The target is a bacterial protein annotated as containing a peptidase S24/S26A/S26B/S26C domain, and the sequence used may be just one domain of it.

Target sequence: MPTSVFMAQPQPGLKVSPFAYPLDEFYAQAGRTLPSIQPIAGDQMPEPYRSLLVHSNDMTPTLEKFHRQKVYLNVLGRHQRDDFYFREVILLLDETEEPAEFGAIKINLALFPAGARRAILEERLPLGHILDQHQIIHSSRPKAFFHVEADSFIMTALQLPDSRELYGRRNSLMDPVQRALAEIVEILPPTPHPARSQR

Starting minibinder, 75 residues: MKYRFALEKFEDEWNALAYEVDEEGNAKPLFLFYVDLKTGEIEFSPAGGEDIEDLIEKYKEEIEEALEEIEKLNQ

A model of the two together, with the target as the first chain:
């Protein structure tokens, strides 16, 4: 048996999932246990979450198109290790001020031009807006689709009155030579079906 | 035992999150890598200033054990 112990499955009572990366970084810093993350096949995800999450496009424009509002960034926590910048965020709708997304992102600042790097660190614009404004060529590669029961931190961030099942995705933003510009986890609040939201 | 891996499969790829457990039992994530099931290629997503070659050398035995476990789980 090897002297280093690598386990494929979590220890009892310990919840660890690559599908929540890098949100788990912020849970660890707070000394809190990650909520249960359960994978789901994209074709099993209910609408509107399938349309909003199961695609290879950026989330910011997807959410703005769906809600017919712009989103703005609210940073809940941040830290940086060398050129890797981490933040825990809410995207808020600019007209209604309702949450549209809770998530976390690891950004490899070394892969960004100096102007984009400065804009990222100003923490005013969602990354998707900066990528567009600075003409940064990238592609999205979904890495997971999942559901999660909201814990107290998620409920507070998304302004939920009670715990419920939420849907999310993990996504990597890749540059043209397939280096990861960012690792992103995105969790959506309860979102009405489009026909009902238009009413 | 300082480093552990959480393994989850997504489509044709395994996600491997390296983490350690502190004395209080909390998981502290370290870095992430992906294993392409069709090619066996590994893509690292580092989280610090270490370059990829240093990361691979530092964790060589642990990564090899995770790859063996992935191979077993694919059968």
């Amino acid at each position: 048996m090897p002297t280093s112990v690598f386990m494929a499955q979590p220890q009892p009572g310990l919840k660890v999932s690559p599908f929540a990366y890098p949100l788990d970084e912020f849970y660890a810093q707070a000394g809190r246990t990650l909520p249960s993350i359960q994978p789901i096949a994209g074709d099993q995800m209910p609408e509107p979450y399938r349309s909003l999450l199961v695609h290879s496009n950026d989330m910011t424009p997807t959410l703005e198109k769906f809600h017919r509002q712009k989103v703005y960034l609210n940073v809940l926590g941040r830290h940086q290790r060398d050129d890797f910048y981490f933040r825990e965020v809410i995207l808020l709708l600019d007209e209604t001020e309702e949450p549209a997304e809770f998530g976390a992102i690891k950004i490899n600042l070394a892969l960004f031009p100096a102007g984009a790097r400065r804009a990222i660190l100003e923490e005013r614009l969602p990354l998707g807006h900066i990528l567009d404004q600075h003409q940064i060529i990238h592609s999205s590669r979904p890495k997971a689709f999942f559901h999660v029961e909201a814990d107290s931190f998620i409920m507070t961030a998304l302004q939920l009155p009670d715990s419920r099942e939420l849907y999310g995705r993990r996504n990597s933003l890749m540059d043209p030579v397939q280096r990861a510009l960012a690792e992103i986890v995105e969790i959506l609040p309860p979102t009405p079906h489009p026909a009902r939201s238009q009413r | 035992m300082k480093y552990r891996f959480a393994l989850e499969k997504f489509e044709d790829e395994w996600n491997a999150l390296a983490y350690e457990v502190d004395e209080e039992g909390n998981a502290k994530p370290l870095f992430l890598f992906y294993v392409d099931l069709k090619t066996g290629e590994i893509e690292f997503s580092p989280a610090g200033g270490e370059d990829i070659e240093d990361l691979i050398e530092k964790y060589k035995e642990e990564i090899e054990e995770a790859l063996e476990e992935i191979e077993k789980l694919n059968q």

The site combined an N-terminal stretch of the target, including Val16, Pro18, Phe19, Tyr21 and Asp24, with strands carrying Lys106, Arg141, Lys143, Arg170 and Glu183. The binder met it mainly through four strands. All structures and binding effects described here are model predictions, and experiments might show something different. Substitutions refer to the binder, and each candidate was built on and compared with the current lead, initially the starting design.

## Candidate 1: Y19R and E65D

Together, Y19R and E65D were predicted to be deleterious. On the binder's second strand, Arg19 preserved tyrosine's contact with target Val16 and added a hydrogen bond to the backbone of target Leu14. In the helix, the shorter Asp65 lost glutamate's packing against target Phe6. Either the missing aromatic ring or the lost helix contact could have outweighed the gain.

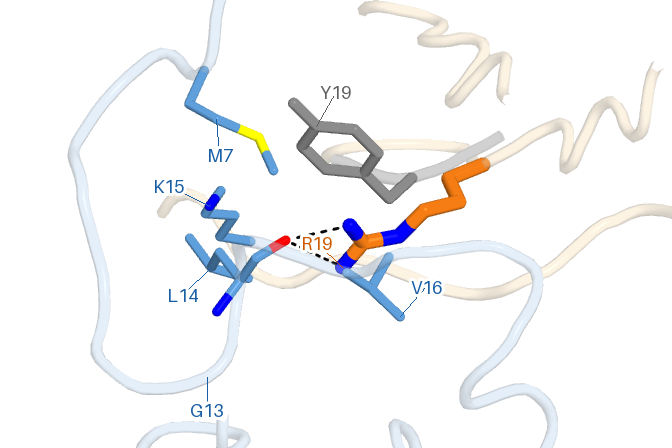
Y19R near target Leu14, Lys15 and Val16, with the old side chain in gray, the new one in orange and target residues in blue. In every panel, a dashed line is a polar contact in that particular model; the text follows the consensus of the predictions, so the two can differ.

## Candidate 2: L7W

Predicted affinity fell sharply with L7W. Leu7, on the binder's first strand, had made no stable contact with the target, yet tryptophan left the binder without a reliable placement. Lost contacts cannot explain this, though the bulky ring may have disturbed the binder's own packing.

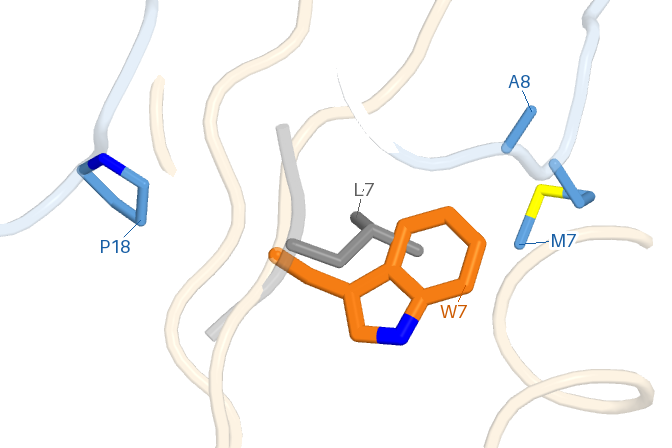
L7W with target Met7, Ala8 and Pro18.

## Candidate 3: E43W and S45Y

Combining E43W with S45Y was expected to reduce affinity greatly. On the binder's fourth strand, Glu43 had formed a salt bridge with target Arg141, and Ser45 had hydrogen-bonded to target Lys106 and Glu183. No dependable complex emerged, perhaps because two large aromatics suited this charged patch poorly.

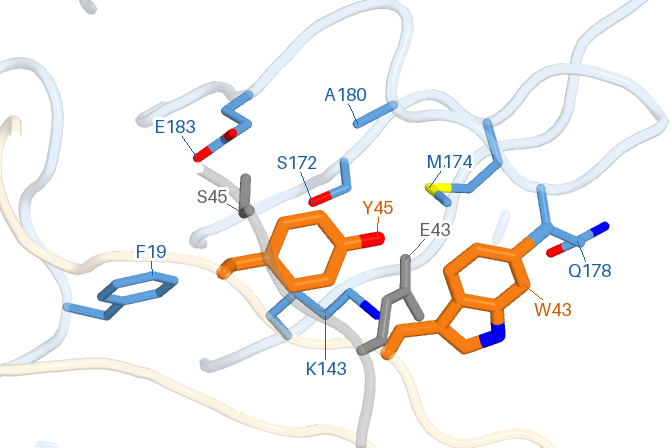
E43W and S45Y near target Lys143, Ser172 and Glu183.

## Candidate 4: N15Y

N15Y scored below the current lead. Asn15, on the binder's second strand, had rested against target Pro18 and Phe19. The binder now docked differently, with Tyr15 against target Tyr21, Asp24 and Glu25 and hydrogen-bonded to Asp24. The larger ring may not have fitted the original arrangement.

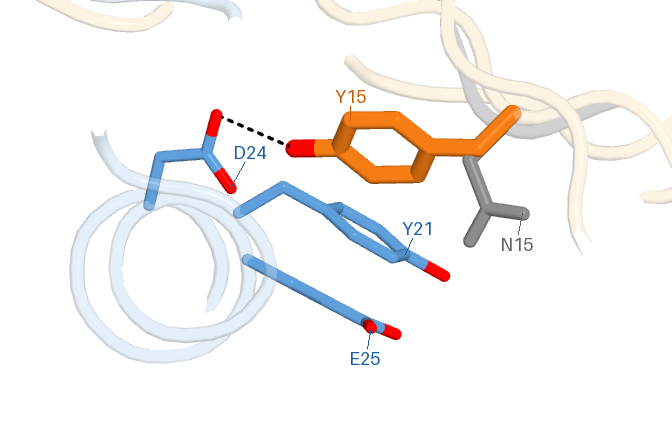
N15Y with target Tyr21, Asp24 and Glu25, the old binder superimposed on the new pose.

## Candidate 5: E13Y and Y34D

E13Y with Y34D was predicted to be strongly deleterious, and the binder's position became uncertain. Both residues had engaged target Lys143, Glu13 through a salt bridge from the second strand and Tyr34 through packing from the third. Tyr34 had also hydrogen-bonded to target Arg170 and Glu183. Losing the ring while bringing a carboxylate near Glu183 may have been costly, but the two effects were not separated.

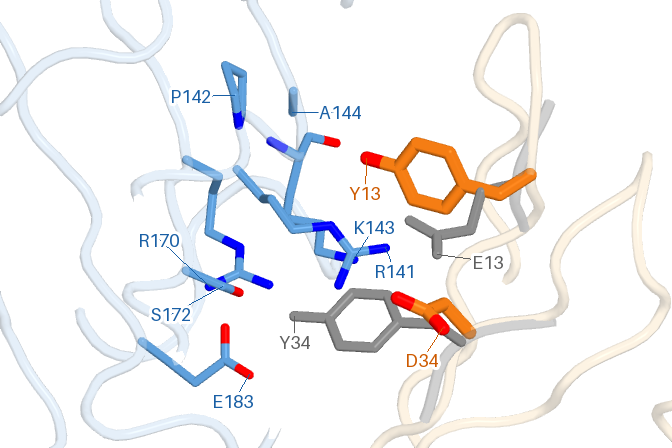
E13Y and Y34D near target Lys143, Arg170 and Glu183, overlaid on the earlier design's pose.

## Candidate 6: L7Y and S45Q

With L7Y and S45Q, predicted affinity fell. Binder Tyr7 only grazed target Pro18. Gln45 lay against target Ala180 but gave up serine's hydrogen bonds to Lys106 and Glu183, suggesting that its length carried it away from those partners. Nearby, binder Ala47 gained contacts with target Tyr21, while Gly49 lost its backbone hydrogen bond to target Asp82.

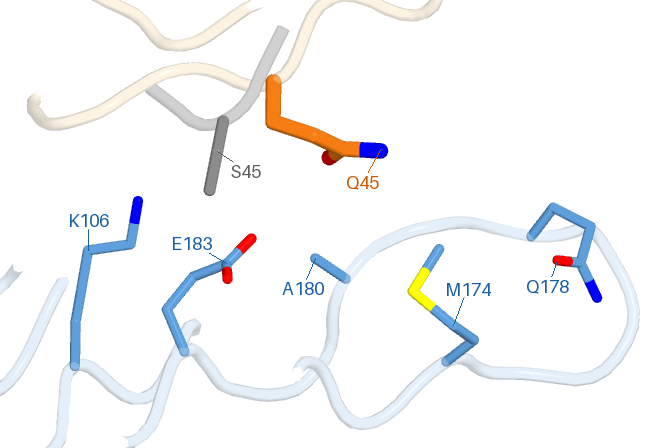
S45Q with target Lys106, Ala180 and Glu183.

## Candidate 7: E8I and V21Q

The pair E8I and V21Q scored far below the current lead. On the binder's first strand, Glu8 had packed against target Pro18 and Phe19, while Val21 on the second had just brushed target Leu14. The variant could not be placed with confidence. Branched isoleucine may have fitted worse than flexible glutamate, although Gln21 could equally have been responsible.

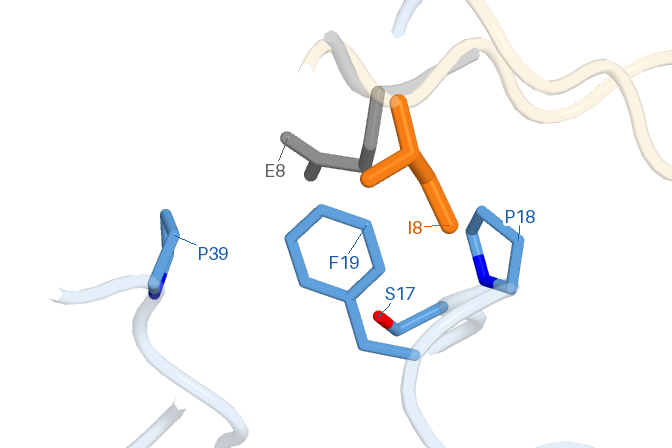
E8I near target Ser17, Pro18 and Phe19, overlaid on the earlier design's pose.

## Candidate 8: L17F

L17F alone was expected to reduce affinity severely. Leu17, on the binder's second strand, had nestled against target Pro18 and Tyr21, and phenylalanine gave no reliable binding mode. Since both side chains are hydrophobic, the likely problem was the ring's size and rigidity.

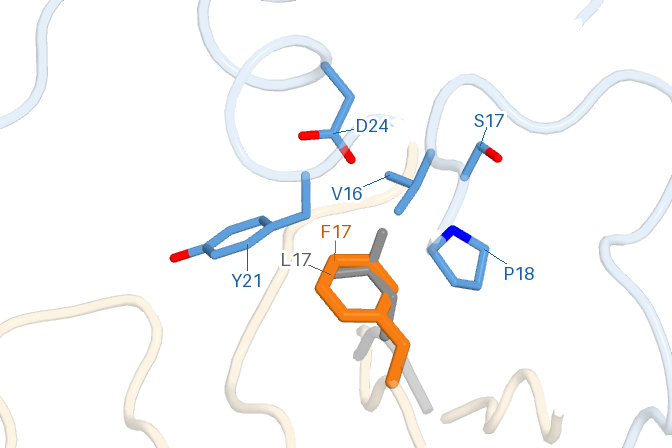
L17F with target Val16, Pro18 and Tyr21.

## Candidate 9: E69D

The conservative E69D was predicted to be deleterious. Neither side chain at this position in the binder's helix touched the target consistently, although the pose shifted. The contacts offer no explanation, but aspartate's lower helix propensity is one possibility.

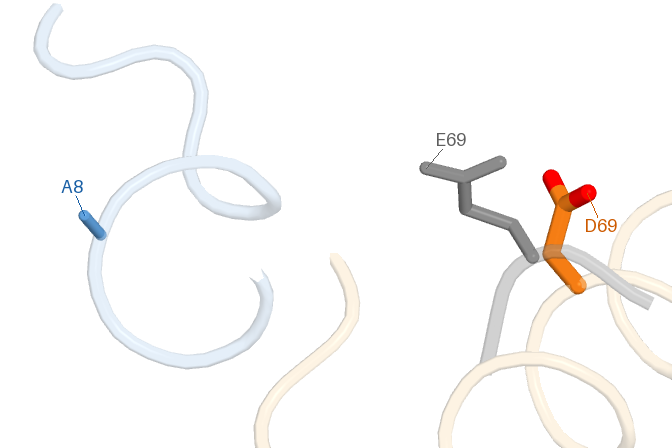
E69D with target Ala8.

## Candidate 10: F5D and V21F

Predicted affinity dropped steeply when F5D was combined with V21F, and no trustworthy pose remained. On the binder's first two strands, Phe5 had only skimmed target Met7 and Ala8, and Val21 target Leu14. Such light contacts hardly account for the drop. Replacing a hydrophobic strand residue with aspartate may instead have unsettled the fold.

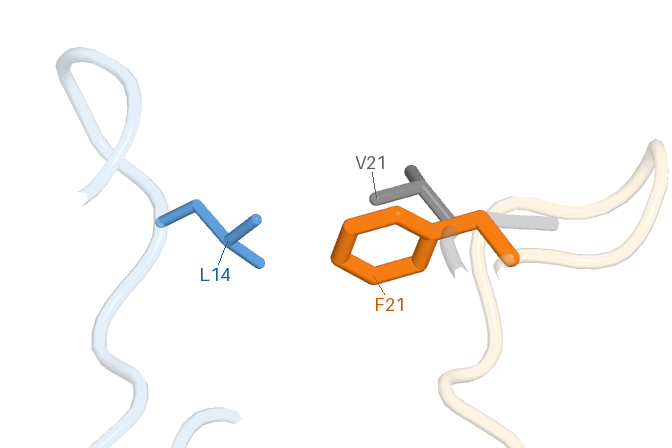
V21F with target Leu14, overlaid on the earlier design's pose.

## Candidate 11: F10V

F10V scored far below the current lead. From the binder's first strand, Phe10 had covered target Pro142, Lys143, Ala144 and Phe145. With valine, the docking became unreliable. The small side chain probably could not span this surface, which points to the phenyl ring as an anchor.

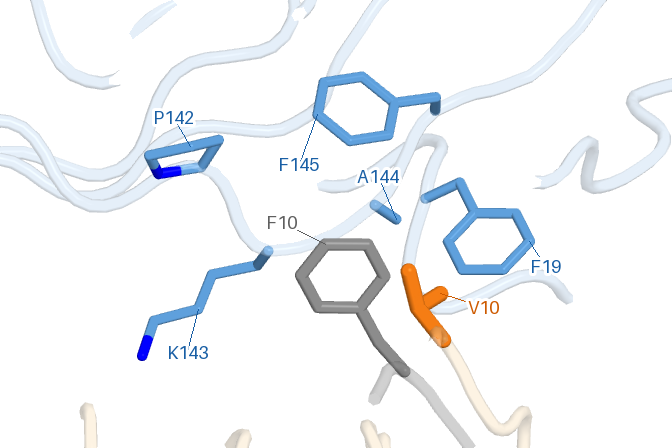
F10V with target Pro142, Lys143, Ala144 and Phe145.

## Candidate 12: E8H and P29R

E8H plus P29R was expected to reduce affinity. Binder His8 retained target Pro18 and Phe19 and also reached Ala144. On the third strand, Arg29 kept proline's packing against target Asp24 and Glu25, adding a salt bridge to Asp24, contact with Tyr21 and a hydrogen bond to the Lys15 backbone. However, the pose shifted and binder Asn15 left target Pro18 and Phe19, which may have offset these gains.

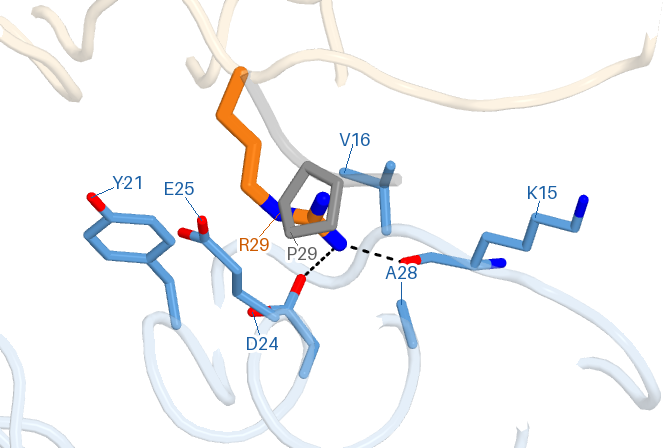
P29R with target Lys15, Tyr21, Asp24 and Glu25.

## Candidate 13: P29Y and S45D

P29Y together with S45D was expected to enhance affinity. Binder Tyr29 extended proline's contacts with target Asp24 and Glu25 to Val16 and Tyr21, and hydrogen-bonded to Asp24. Asp45 traded serine's hydrogen bonds for a salt bridge with target Lys106, despite lying near the like-charged Glu183. As the pose shifted, binder Glu8 gained a hydrogen bond to target Ser17 and Gly49 lost its bond to target Asp82.

Broader packing and charge pairing are both plausible causes, and neither substitution was tested alone. Both were carried forward in the new lead.

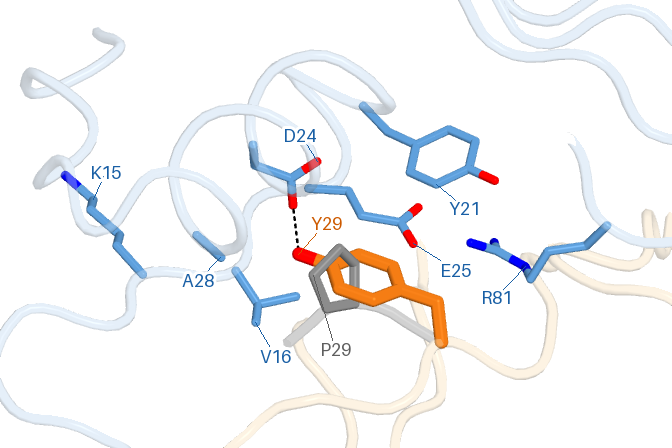
P29Y with target Val16, Tyr21, Asp24 and Glu25.

## Candidate 14: E11L and Y29E

Introducing E11L and Y29E was predicted to be highly deleterious, leaving no well-defined complex. Glu11, in a binder loop, had made only glancing contact with target Gly42. Glu29 removed the ring that had packed against target Val16 and Tyr21 and put a negative charge by Asp24 and Glu25. Repulsion there is a reasonable inference, though Leu11 may have contributed.

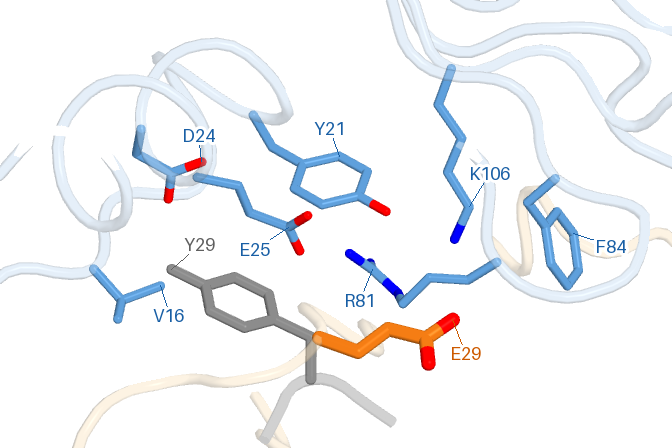
Y29E with target Val16, Tyr21, Asp24 and Glu25.

## Candidate 15: Y34F

Predicted affinity rose with Y34F. Binder Phe34 still packed against target Lys143, but without the hydroxyl it could not hydrogen-bond to target Arg170 and Glu183. Those bonds may not have repaid the cost of removing the hydroxyl from water. Together with the earlier aspartate variant, this suggests that the ring was the useful part. Y34F joined the current lead.

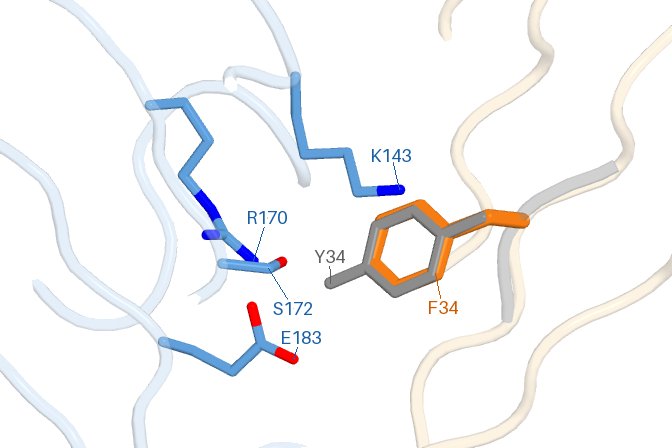
Y34F with target Lys143, Arg170 and Glu183.

## Candidate 16: E13L and L32I

E13L with L32I scored well below the current lead, a large drop. Binder Leu13 replaced the salt bridge to target Lys143 with packing, while Ile32 on the third strand still touched target Tyr21, as leucine had. The pose shifted, and binder Ala6, Glu8 and Phe10 lost contacts with target Pro18, the Phe19 backbone and Lys143, respectively. This pair alone could not show which substitution was responsible.

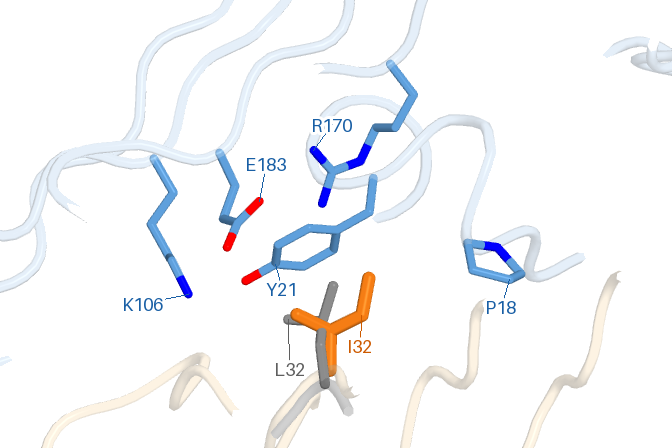
L32I with target Pro18, Tyr21 and Lys106.

## Candidate 17: E13L and K72R

The combination of E13L and K72R was predicted to be neutral. Binder Leu13 again packed against target Lys143, and helix position 72 had no lasting target contact before or after. Binder Glu24 and Gly25 lost their backbone hydrogen bonds to target Gln11, while Phe10 exchanged target Lys143 for Ala41. The salt bridge from Glu13 thus appeared dispensable, unless Arg72 compensated indirectly. Neither substitution was kept.

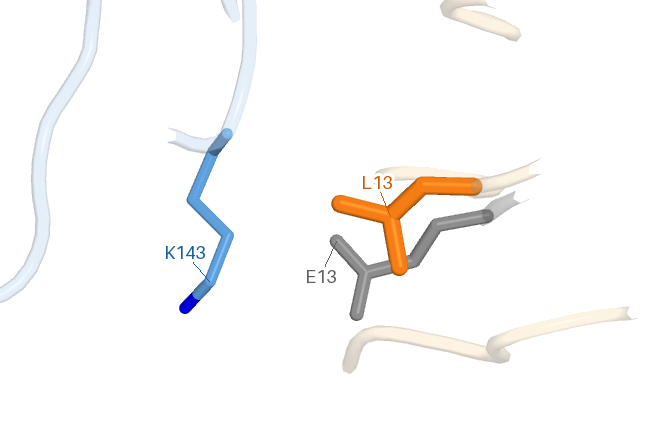
E13L with target Lys143.

## Candidate 18: L32I

On its own, L32I was expected to reduce affinity sharply. Binder Leu32 had packed against target Tyr21, and isoleucine yielded no credible placement. The two are isomers, so branching closer to the backbone probably spoiled the fit, either against the target or within the binder. This also made L32I the likely cause of the drop in candidate 16.

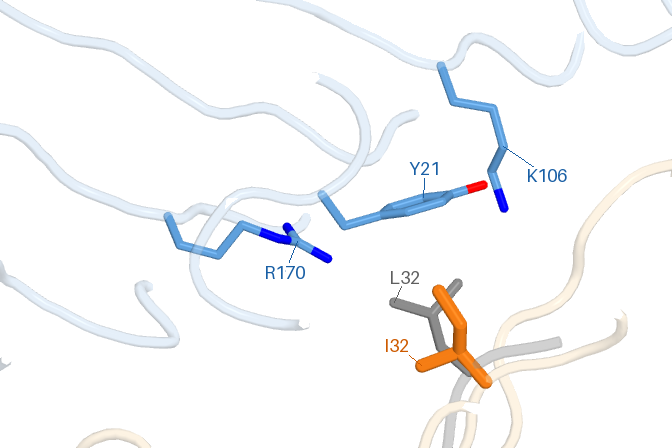
L32I near target Tyr21, Lys106 and Arg170, overlaid on the earlier design's pose.

## What the target favors

The best design was candidate 15, carrying P29Y, Y34F and S45D. It scored far above the starting design, and its interface was predicted with confidence.

Final sequence: MKYRFALEKFEDEWNALAYEVDEEGNAKYLFLFFVDLKTGEIEFDPAGGEDIEDLIEKYKEEIEEALEEIEKLNQ

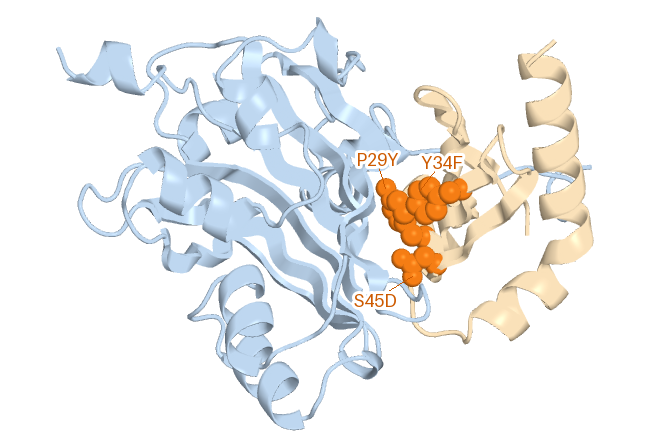
The final complex, with the target in pale blue, the binder in pale orange and side chains that differ from the start as orange spheres.

The predictions favored a close hydrophobic fit. Binder Phe10 supplied a broad ring against target Phe19, Pro39, Ile40 and Lys143 through Phe145. Positions 17 and 32 preferred leucine against target Tyr21, and position 34 preferred phenylalanine to tyrosine beside target Lys143. Tyr29, with its packing and hydrogen bond to target Asp24, and Asp45, with its salt bridge to target Lys106, were favored as a pair.

The final model also retained binder Glu8 against target Ser17 through Phe19, and Glu43 paired with target Arg141 and Lys143, though neither position was varied alone. Position 13 appeared to tolerate either glutamate or leucine.

The predictions argued against shrinking Phe10, putting aromatic bulk at positions 7, 15 or 17, and using isoleucine at 32. Evidence from paired substitutions also cautioned against acids at 29 or 34 and large side chains at 45. Additional hydrogen bonds or salt bridges were not in themselves enough to raise predicted affinity.